# Engineering a nanobody against a ribosomal protein acetyltransferase

The target is [ribosomal protein uS5]-alanine N-acetyltransferase from Vibrionaceae.

Target sequence: MFHSIMQRSSTLKVDGLTVRLVTNKDARQIASYYQRNKQFLQPWEPLRDPAFFTVEGWERRLTQLAELHKHRLAYYFVIFMEGSEEVCGVINFSNLVRHPFYACHVGYSLDEKCQGKGIMRRALNAAIRWMFDVQQFHRVMAAYIPRNKRSAAVLKSAGFEQEGVAREYLLINGRWEDHILTARINPDWSQPSQ

Starting nanobody, numbered sequentially along the chain: EVQLVESGGGLVQAGGFLRLSCELRGSTSSNYIMAWFRQAPGKEREFVAGMLSGGSPLEFVKGRFTISRDNAKSTVYLQMSSLKPEDTAIYFCARLPGPGGFLLSDNVDYWGRGTQVTVSS

Co-folded model of the target and the binder:
């Protein structure tokens, strides 16, 4: 049995996976990930500017993400399968609010060819543990479109519980889509030291 | 249509204070993020501060700037204190998609025209 290691570093080794924060060197791999998965992800994600699918666009985004990481305003992870240099998935934490909420939102996606192998469940658990243990968050929130059964299954398997329905939550492909709101609570939370 | 109108910029001495305002006009959505970006000459626009749904502020410049909102007036404020010459820039109000949105310039749905802030030494 492989193990989950709770490390203070942002590189997480998890049962055949590496999950780590993006760096400026990742532009090609991330652009390629989104290029390969454009059709697969389109039904579930907001419309993207064409630059989102280019290496140059990701170079600019990664520069901005580096500043957000530095100021603890967001954390963007990439997932690699052991032995591969291809990004096979992404996990991002945004809308970070500390005292008195200590909560954030998580978004994620996985390469179409990597579906059905428990990869996102394992990667998401590791990244959330890092948010709980290193970043001292109490709650991680996620939302999904009700008909998105893959996302529903991933969140359930990762210990998220439904908290409600947000009507007409996000504009996706020209439609205001309802979302199921879920959260995962940190049972071990303690007040952060100064 | 959706319009963002900034005001409050100007010339100020180092160490001084300014309060920038941004009024959101024409919006029918209540699910968005309001943010301030700035652009110094020859540089890319960079995130300064943002306000999420639910009113919690995000601060980029440690301890010197704060963001607040007056929902009744559909207005967002950037309170700038202890200003330094390196804060000299055009400050842009921006609106971004709501929850799960990234605070990145290429995610901005609507930009204001910008207001000049000049901090003299």
């Amino acid at each position: 049995m492989f193990h989950s290691i709770m490390q203070r570093s942002s590189t997480l080794k998890v049962d055949g996976l590496t999950v780590r924060l993006v760096t400026n060197k990742d532009a090609r791999q991330i652009a390629s990930y989104y290029q390969r998965n454009k059709q697969f992800l389109q039904p579930w994600e907001p419309l993207r500017d064409p630059a989102f699918f280019t290496v140059e666009g990701w170079e600019r985004r990664l520069t901005q993400l580096a500043e957000l990481h530095k100021h603890r305003l967001a954390y963007y992870f990439v997932i690699f399968m052991e032995g591969s240099e291809e990004v096979c998935g992404v996990i991002n934490f945004s809308n970070l609010v500390r005292h008195p909420f200590y909560a954030c939102h998580v978004g994620y996606s996985l390469d179409e060819k990597c579906q059905g192998k428990g990869i996102m469940r394992r990667a998401l658990n590791a990244a959330i543990r890092w948010m709980f243990d290193v970043q001292q968050f109490h709650r991680v929130m996620a939302a999904y479109i009700p008909r998105n059964k893959r996302s529903a299954a991933v969140l359930k398997s990762a210990g998220f519980e439904q908290e409600g329905v947000a009507r007409e939550y996000l504009l996706i492909n020209g439609r205001w889509e309802d979302h199921i709101l879920t959260a995962r609570i940190n049972p071990d939370w303690s007040q952060p030291s100064q | 249509e959706v319009q963002l109108v900034e005001s409050g910029g100007g010339l100020v001495q180092a160490g001084g204070f300014l309060r920038l305002s941004c009024e959101l006009r024409g919006s029918t959505s209540s699910n968005y993020i309001m943010a301030w970006f700035r652009q110094a000459p020859g540089k890319e626009r960079e995130f300064v501060a943002g306000m999420l749904s639910g009113g919690s502020p995000l601060e980029f410049v440690k301890g010197r700037f704060t963001i607040s909102r007056d929902n009744a007036k559909s207005t967002v404020y950037l309170q700038m204190s202890s200003l330094k010459p390196e804060d000299t820039a055009i400050y842009f109000c921006a609106r971004l998609p709501g929850p799960g949105g990234f605070l990145l310039s290429d995610n901005v749905d609507y930009w204001g025209r910008g207001t000049q802030v000049t901090v003299s030494s």

All structures and effects described here are computed predictions, and none has been measured experimentally.

1. The first mutant replaces three CDR3 residues of the binder: F102, which rests against target Y76, N92 and S94; L103, against target L68; and S105, which hydrogen-bonds to target Q64. F102L+L103P+S105G is expected to weaken binding greatly. No reliable complex emerges, and any of the three replacements could be responsible. The starting nanobody remains the parent sequence, the best design so far, on which each mutant is built.

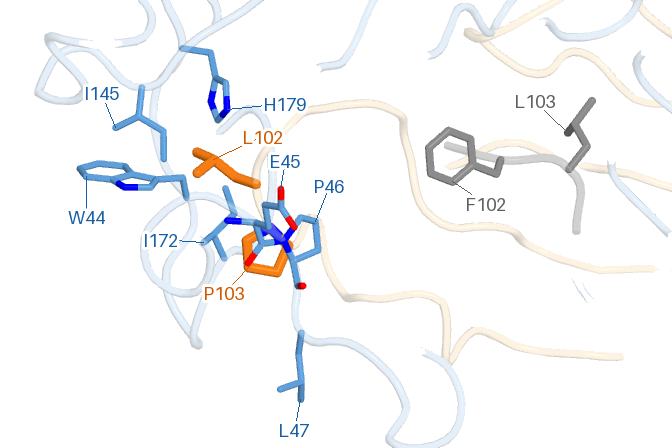
F102L and L103P, overlaid on the parent's pose near target W44, P46 and I172, with old side chains gray, new ones orange and target residues blue. Here and below, any dashes link polar atoms that lie close in one sampled model; the text goes by what most predictions agree on, which may be fewer bonds.

2. Binder F102 and L103, with the same contacts, now become valine and glycine. Grafting F102V+L103G onto the parent sequence sharply loosens its predicted grip. The binding position is again uncertain. Both side chains shrink, probably leaving too little nonpolar surface to seat the loop.

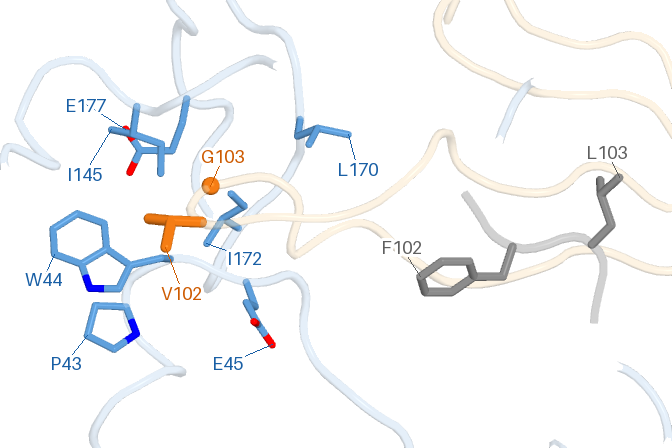
F102V and L103G, overlaid on the parent's pose near target W44, L170 and I172.

3. Binder L58 in CDR2 grazes target L73 and L96, and N107 in CDR3 grazes target R61. Were the binder to take on L58M+N107D, the predicted result would be improved binding. M58 only brushes L96, but D107 forms a salt bridge with R61, while binder D106 switches from R61 to target R60. Giving each arginine its own carboxylate likely explains the gain, although neither replacement is tried alone. This mutant becomes the parent sequence.

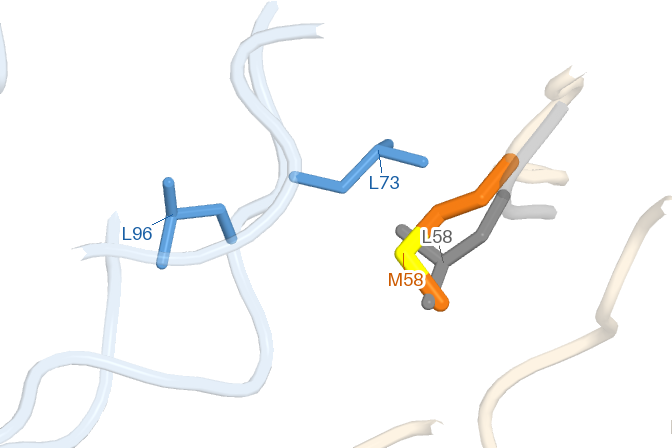
L58M beside target L73 and L96.

4. Binder S30 in CDR1 has no stable contact, L52 in CDR2 lies against target N95, and the G100 backbone hydrogen-bonds to target S94 and N95. S30I+L52D+G100S is expected to weaken binding greatly. I30 and D52 make no lasting contact, and S100 leans on target H105 without the glycine's bonds. Binder P99 gains a backbone bond to N95 and F47 meets target L68, but these apparently cannot offset the losses.

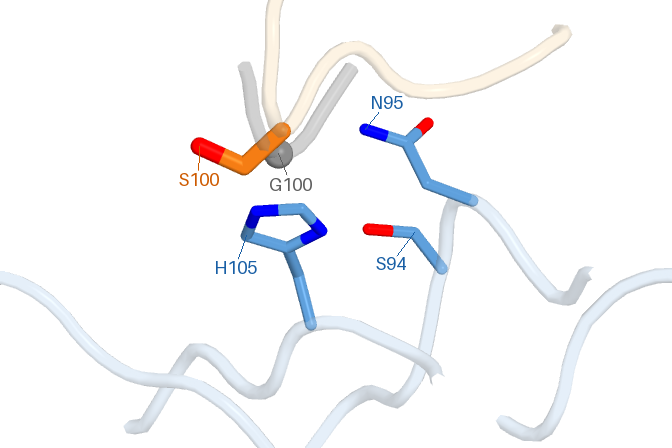
G100S with target S94, N95 and H105.

5. In CDR1, binder S29 skims target W176 and I33 skims target N95, to which the binder's G101 backbone hydrogen-bonds. Grafting S29V+I33V+G101A onto the parent sequence loosens its modelled grip. Neither valine holds a contact, and A101 merely brushes target S94 and N95. The lost bond may reflect a backbone shape that glycine adopts more easily.

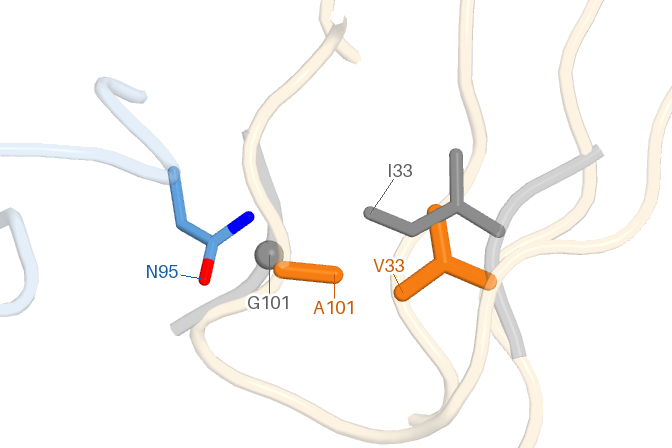
G101A and I33V near target N95.

6. Binder S30 is free of the target, G98 just reaches target N95, and L104 lies against the target helix at Q64 and L65. With S30M+G98Y+L104D, the predicted result would be a large loss of binding. No dependable pose is found. Burying a charge beside L65 is a plausible cause, as is crowding by the tyrosine.

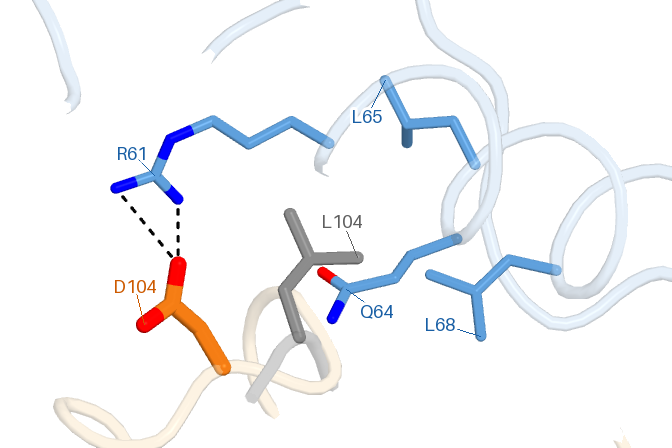
L104D with target R61, Q64, L65 and L68.

7. Binder L52 and G101 both engage target N95, by packing and by a backbone hydrogen bond respectively. L52M+G101R is expected to weaken binding. M52 makes only glancing contact, and R101 loses the bond and approaches target R48. Repulsion between the arginines probably adds to the cost.

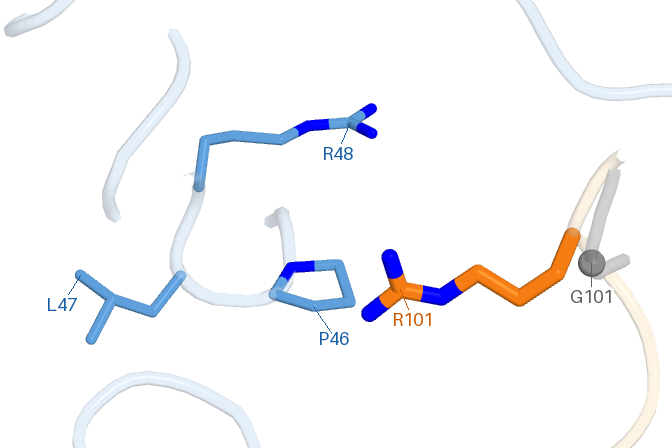
G101R near target P46, L47 and R48.

8. The next mutant returns to binder S30, which lacks a stable partner, and G98, which grazes target N95. Grafting S30Q+G98A onto the parent sequence leaves its predicted grip about the same. Q30 stays unengaged, A98 makes a backbone bond to N95, and binder K62 reaches target H71 and L73. The contacts do not explain why no gain follows, and the parent sequence is kept.

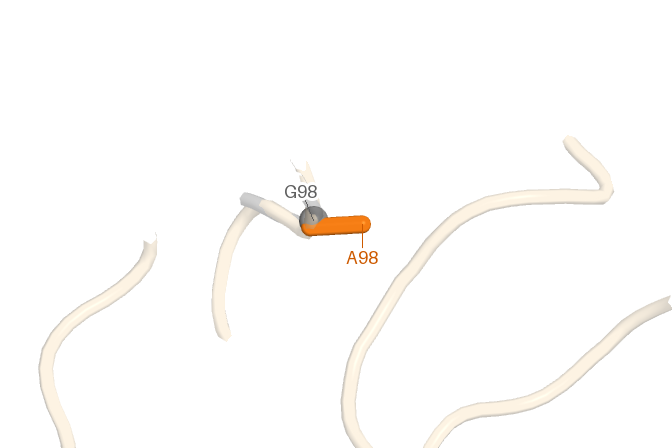
G98A, with no target residue close enough to be drawn.

9. Binder L52 rests on target N95, and D107 pairs with target R61. Were the binder to take on L52K+D107H, predicted binding would fall steeply. The mutant has no trustworthy pose. Removing an acid and adding a base probably suits this arginine-bearing surface poorly.

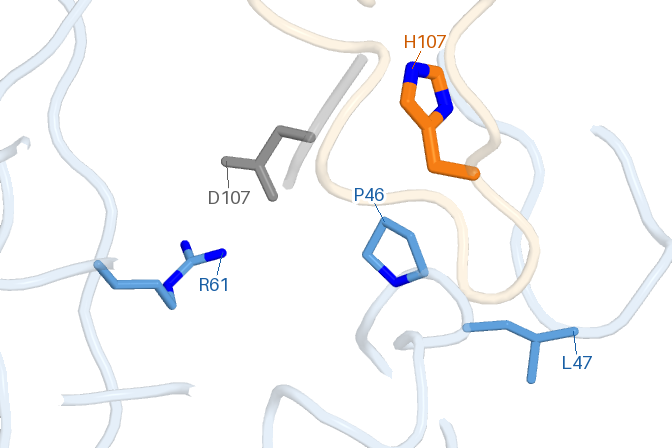
D107H, overlaid on the parent's pose near target P46, L47 and R61.

10. Binder L52, against target N95, is now replaced along with D106, the partner of target R60. L52D+D106G is expected to weaken binding greatly. The complex cannot be placed reliably. Losing the salt bridge may matter, but L52D also appears in the fourth mutant, so the blame cannot be assigned.

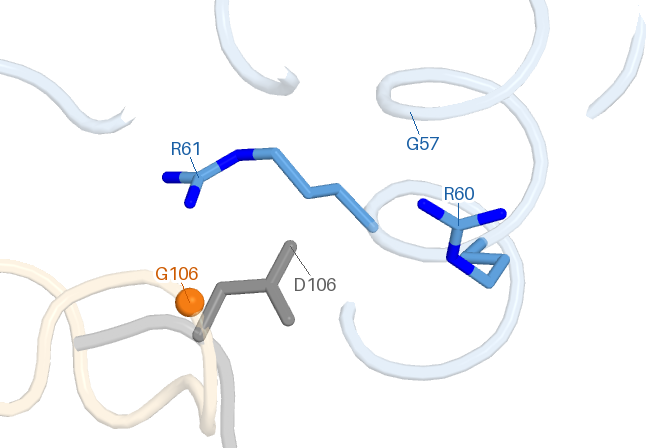
D106G near target G57, R60 and R61.

11. Binder S56 in CDR2 brushes target V97, L103 contacts target L68, and L104 covers target Q64 and L65. Grafting S56N+L103F+L104T onto the parent sequence loosens its computed grip. N56 settles against V97, and T104 keeps the helix contacts while hydrogen-bonding to target R61. However, F103 only skims target L68 and N95, and a backbone bond to N95 passes from binder G100 to P99. A poorer loop fit may outweigh the additions.

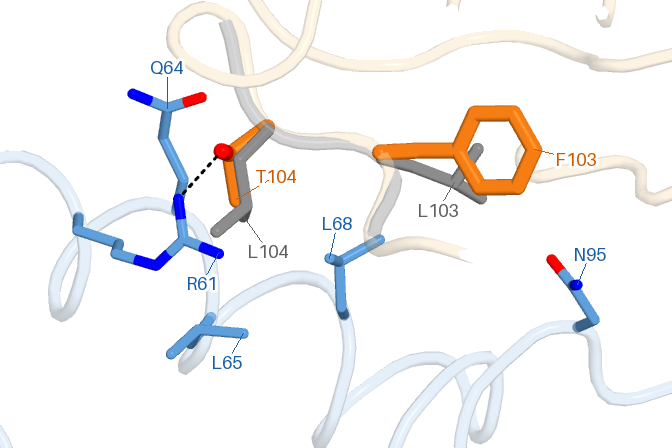
L104T and L103F with target R61, Q64, L65, L68 and N95.

12. Binder G100 hydrogen-bonds to target S94 and N95, while S105 bonds to target Q64 through both backbone and side chain. With G100T+S105H, the predicted result would be a severe loss of binding. No convincing pose remains. Branched threonine and bulky histidine may each disturb the geometry these bonds require.

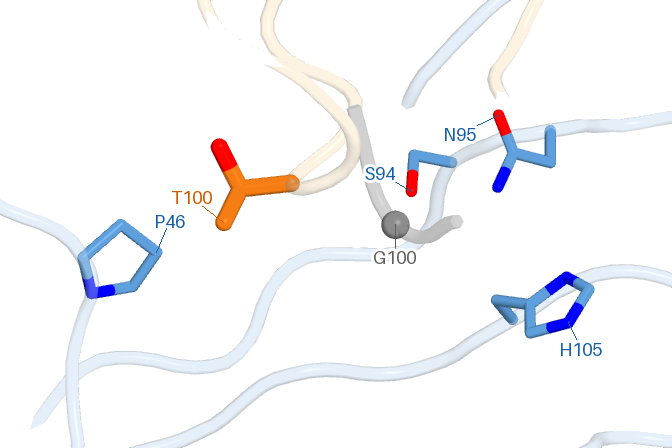
G100T with target P46, S94, N95 and H105.

13. Binder G98 grazes target N95, L104 rests on target Q64 and L65, and S105 bonds twice to Q64. G98L+L104I+S105N is expected to weaken binding. L98 meets N95 and binder P99 meets target H105, while I104 trades L65 for target R61 and L68. N105 keeps the backbone bond but loses the side-chain one, suggesting that extra packing cannot replace the original fit along the helix.

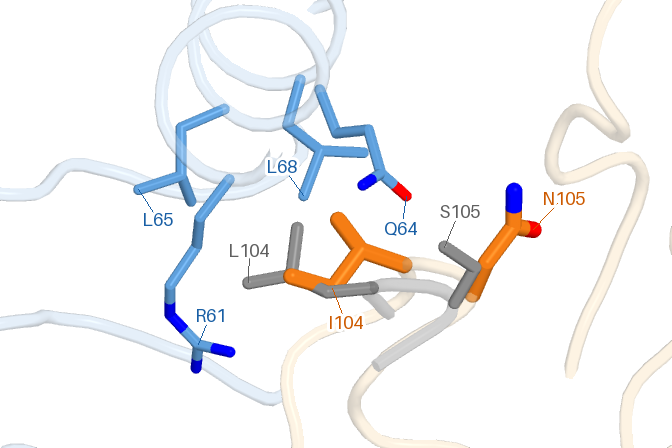
L104I and S105N against target R61, Q64, L65 and L68.

14. Binder S29 skims target W176, S105 holds target Q64, and D107 pairs with target R61. Grafting S29G+S105E+D107N onto the parent sequence greatly loosens its predicted grip. G29 has no stable contact, E105 retains only the backbone bond, and N107 just reaches R61. Binder D106 returns to R61, abandoning target R60. Losing both a salt bridge and the serine's side-chain bond is the likely cause.

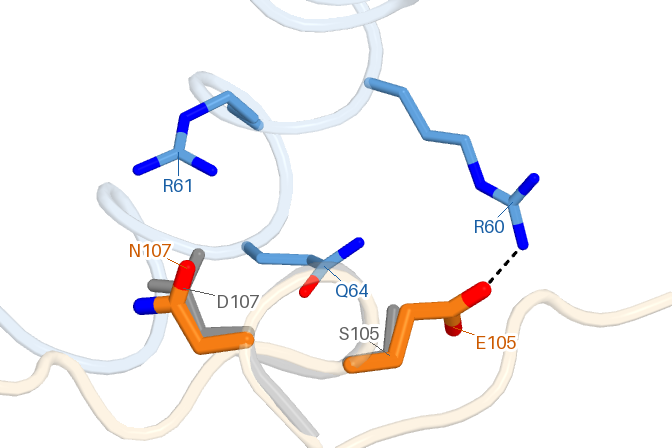
S105E and D107N with target R60, R61 and Q64.

15. Binder G54 in CDR2 has no stable contact, S56 brushes target V97, and the G100 backbone bonds to target S94 and N95. Were the binder to take on G54N+S56Y+G100N, predicted binding would improve. N54 grazes target F101, and Y56 covers target V97, P100 and F101. N100 hydrogen-bonds to target N95, H105 and Y169, and binder P99 gains a backbone bond to N95, although L103 slackens against target L68. An aromatic ring on a nonpolar loop and an amide among polar partners may both contribute. This mutant becomes the parent sequence.

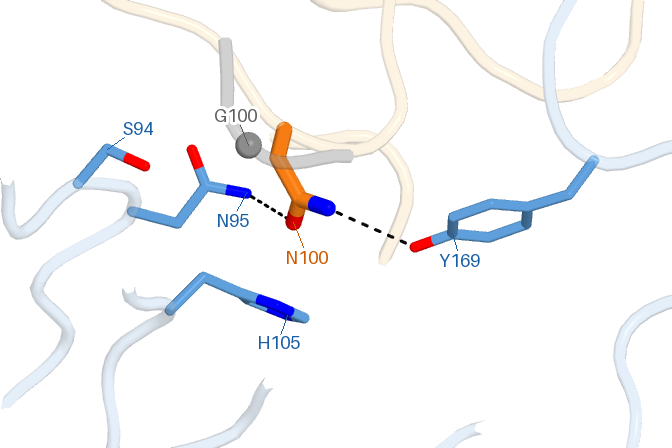
G100N with target S94, N95, H105 and Y169.

16. Binder F102 rests against target Y76, N92 and S94, while L103 now only skims target Q64 and L68. F102L+L103P is expected to improve binding. L102 keeps the phenylalanine's partners and adds target L65, while P103 restores packing against L68 and may stiffen the loop. The first mutant contains this same pair, which casts suspicion on its S105G, though the parent sequence has also changed since then. This mutant is retained.

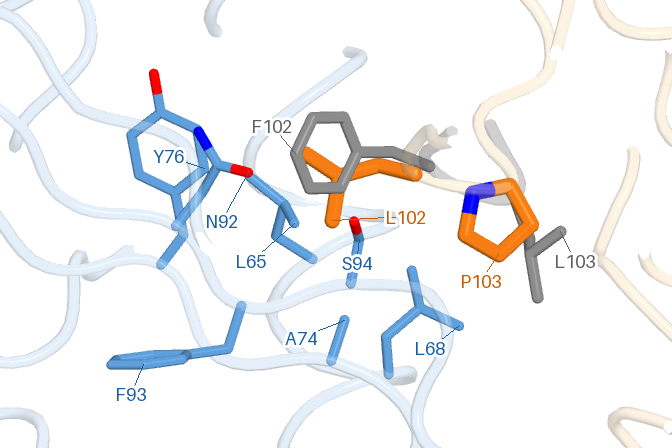
F102L and L103P with target L65, L68, Y76, N92 and S94.

The best design carries G54N+S56Y+L58M+G100N+F102L+L103P+N107D. It is predicted to bind far better than the starting nanobody, through a confidently modelled interface.

Final sequence: EVQLVESGGGLVQAGGFLRLSCELRGSTSSNYIMAWFRQAPGKEREFVAGMLSNGYPMEFVKGRFTISRDNAKSTVYLQMSSLKPEDTAIYFCARLPGPNGLPLSDDVDYWGRGTQVTVSS

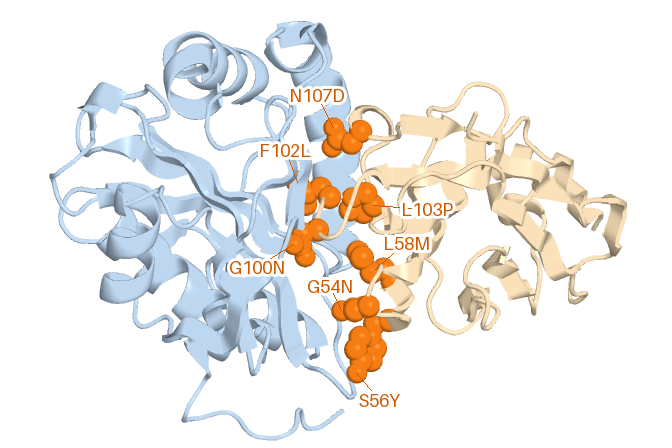
The final complex, with the target pale blue, the binder pale orange and side chains that differ from the start as orange spheres.

The predictions favor an interface carried mainly by CDR3. Nonpolar binder residues L102, P103 and L104 cover target L65, L68 and Y76. Serine at binder position 105 bonds twice to target Q64, and aspartates at 106 and 107 pair with target R60 and R61. Binder N100 supplies an amide for target N95 and Y169, while the flanking P99 and G101 offer backbone bonds to N95. In CDR2, leucine at 52 rests on N95 and tyrosine at 56 covers target V97, P100 and F101. Framework F47 and F60 add nonpolar contact around target L73.

Because replacements come in groups, the cautions are inferences. The predictions disfavor shrinking binder positions 102 and 103 to valine and glycine, placing charge at 52, 101 or 104, replacing G101 or S105, and removing either aspartate that faces the target's arginines.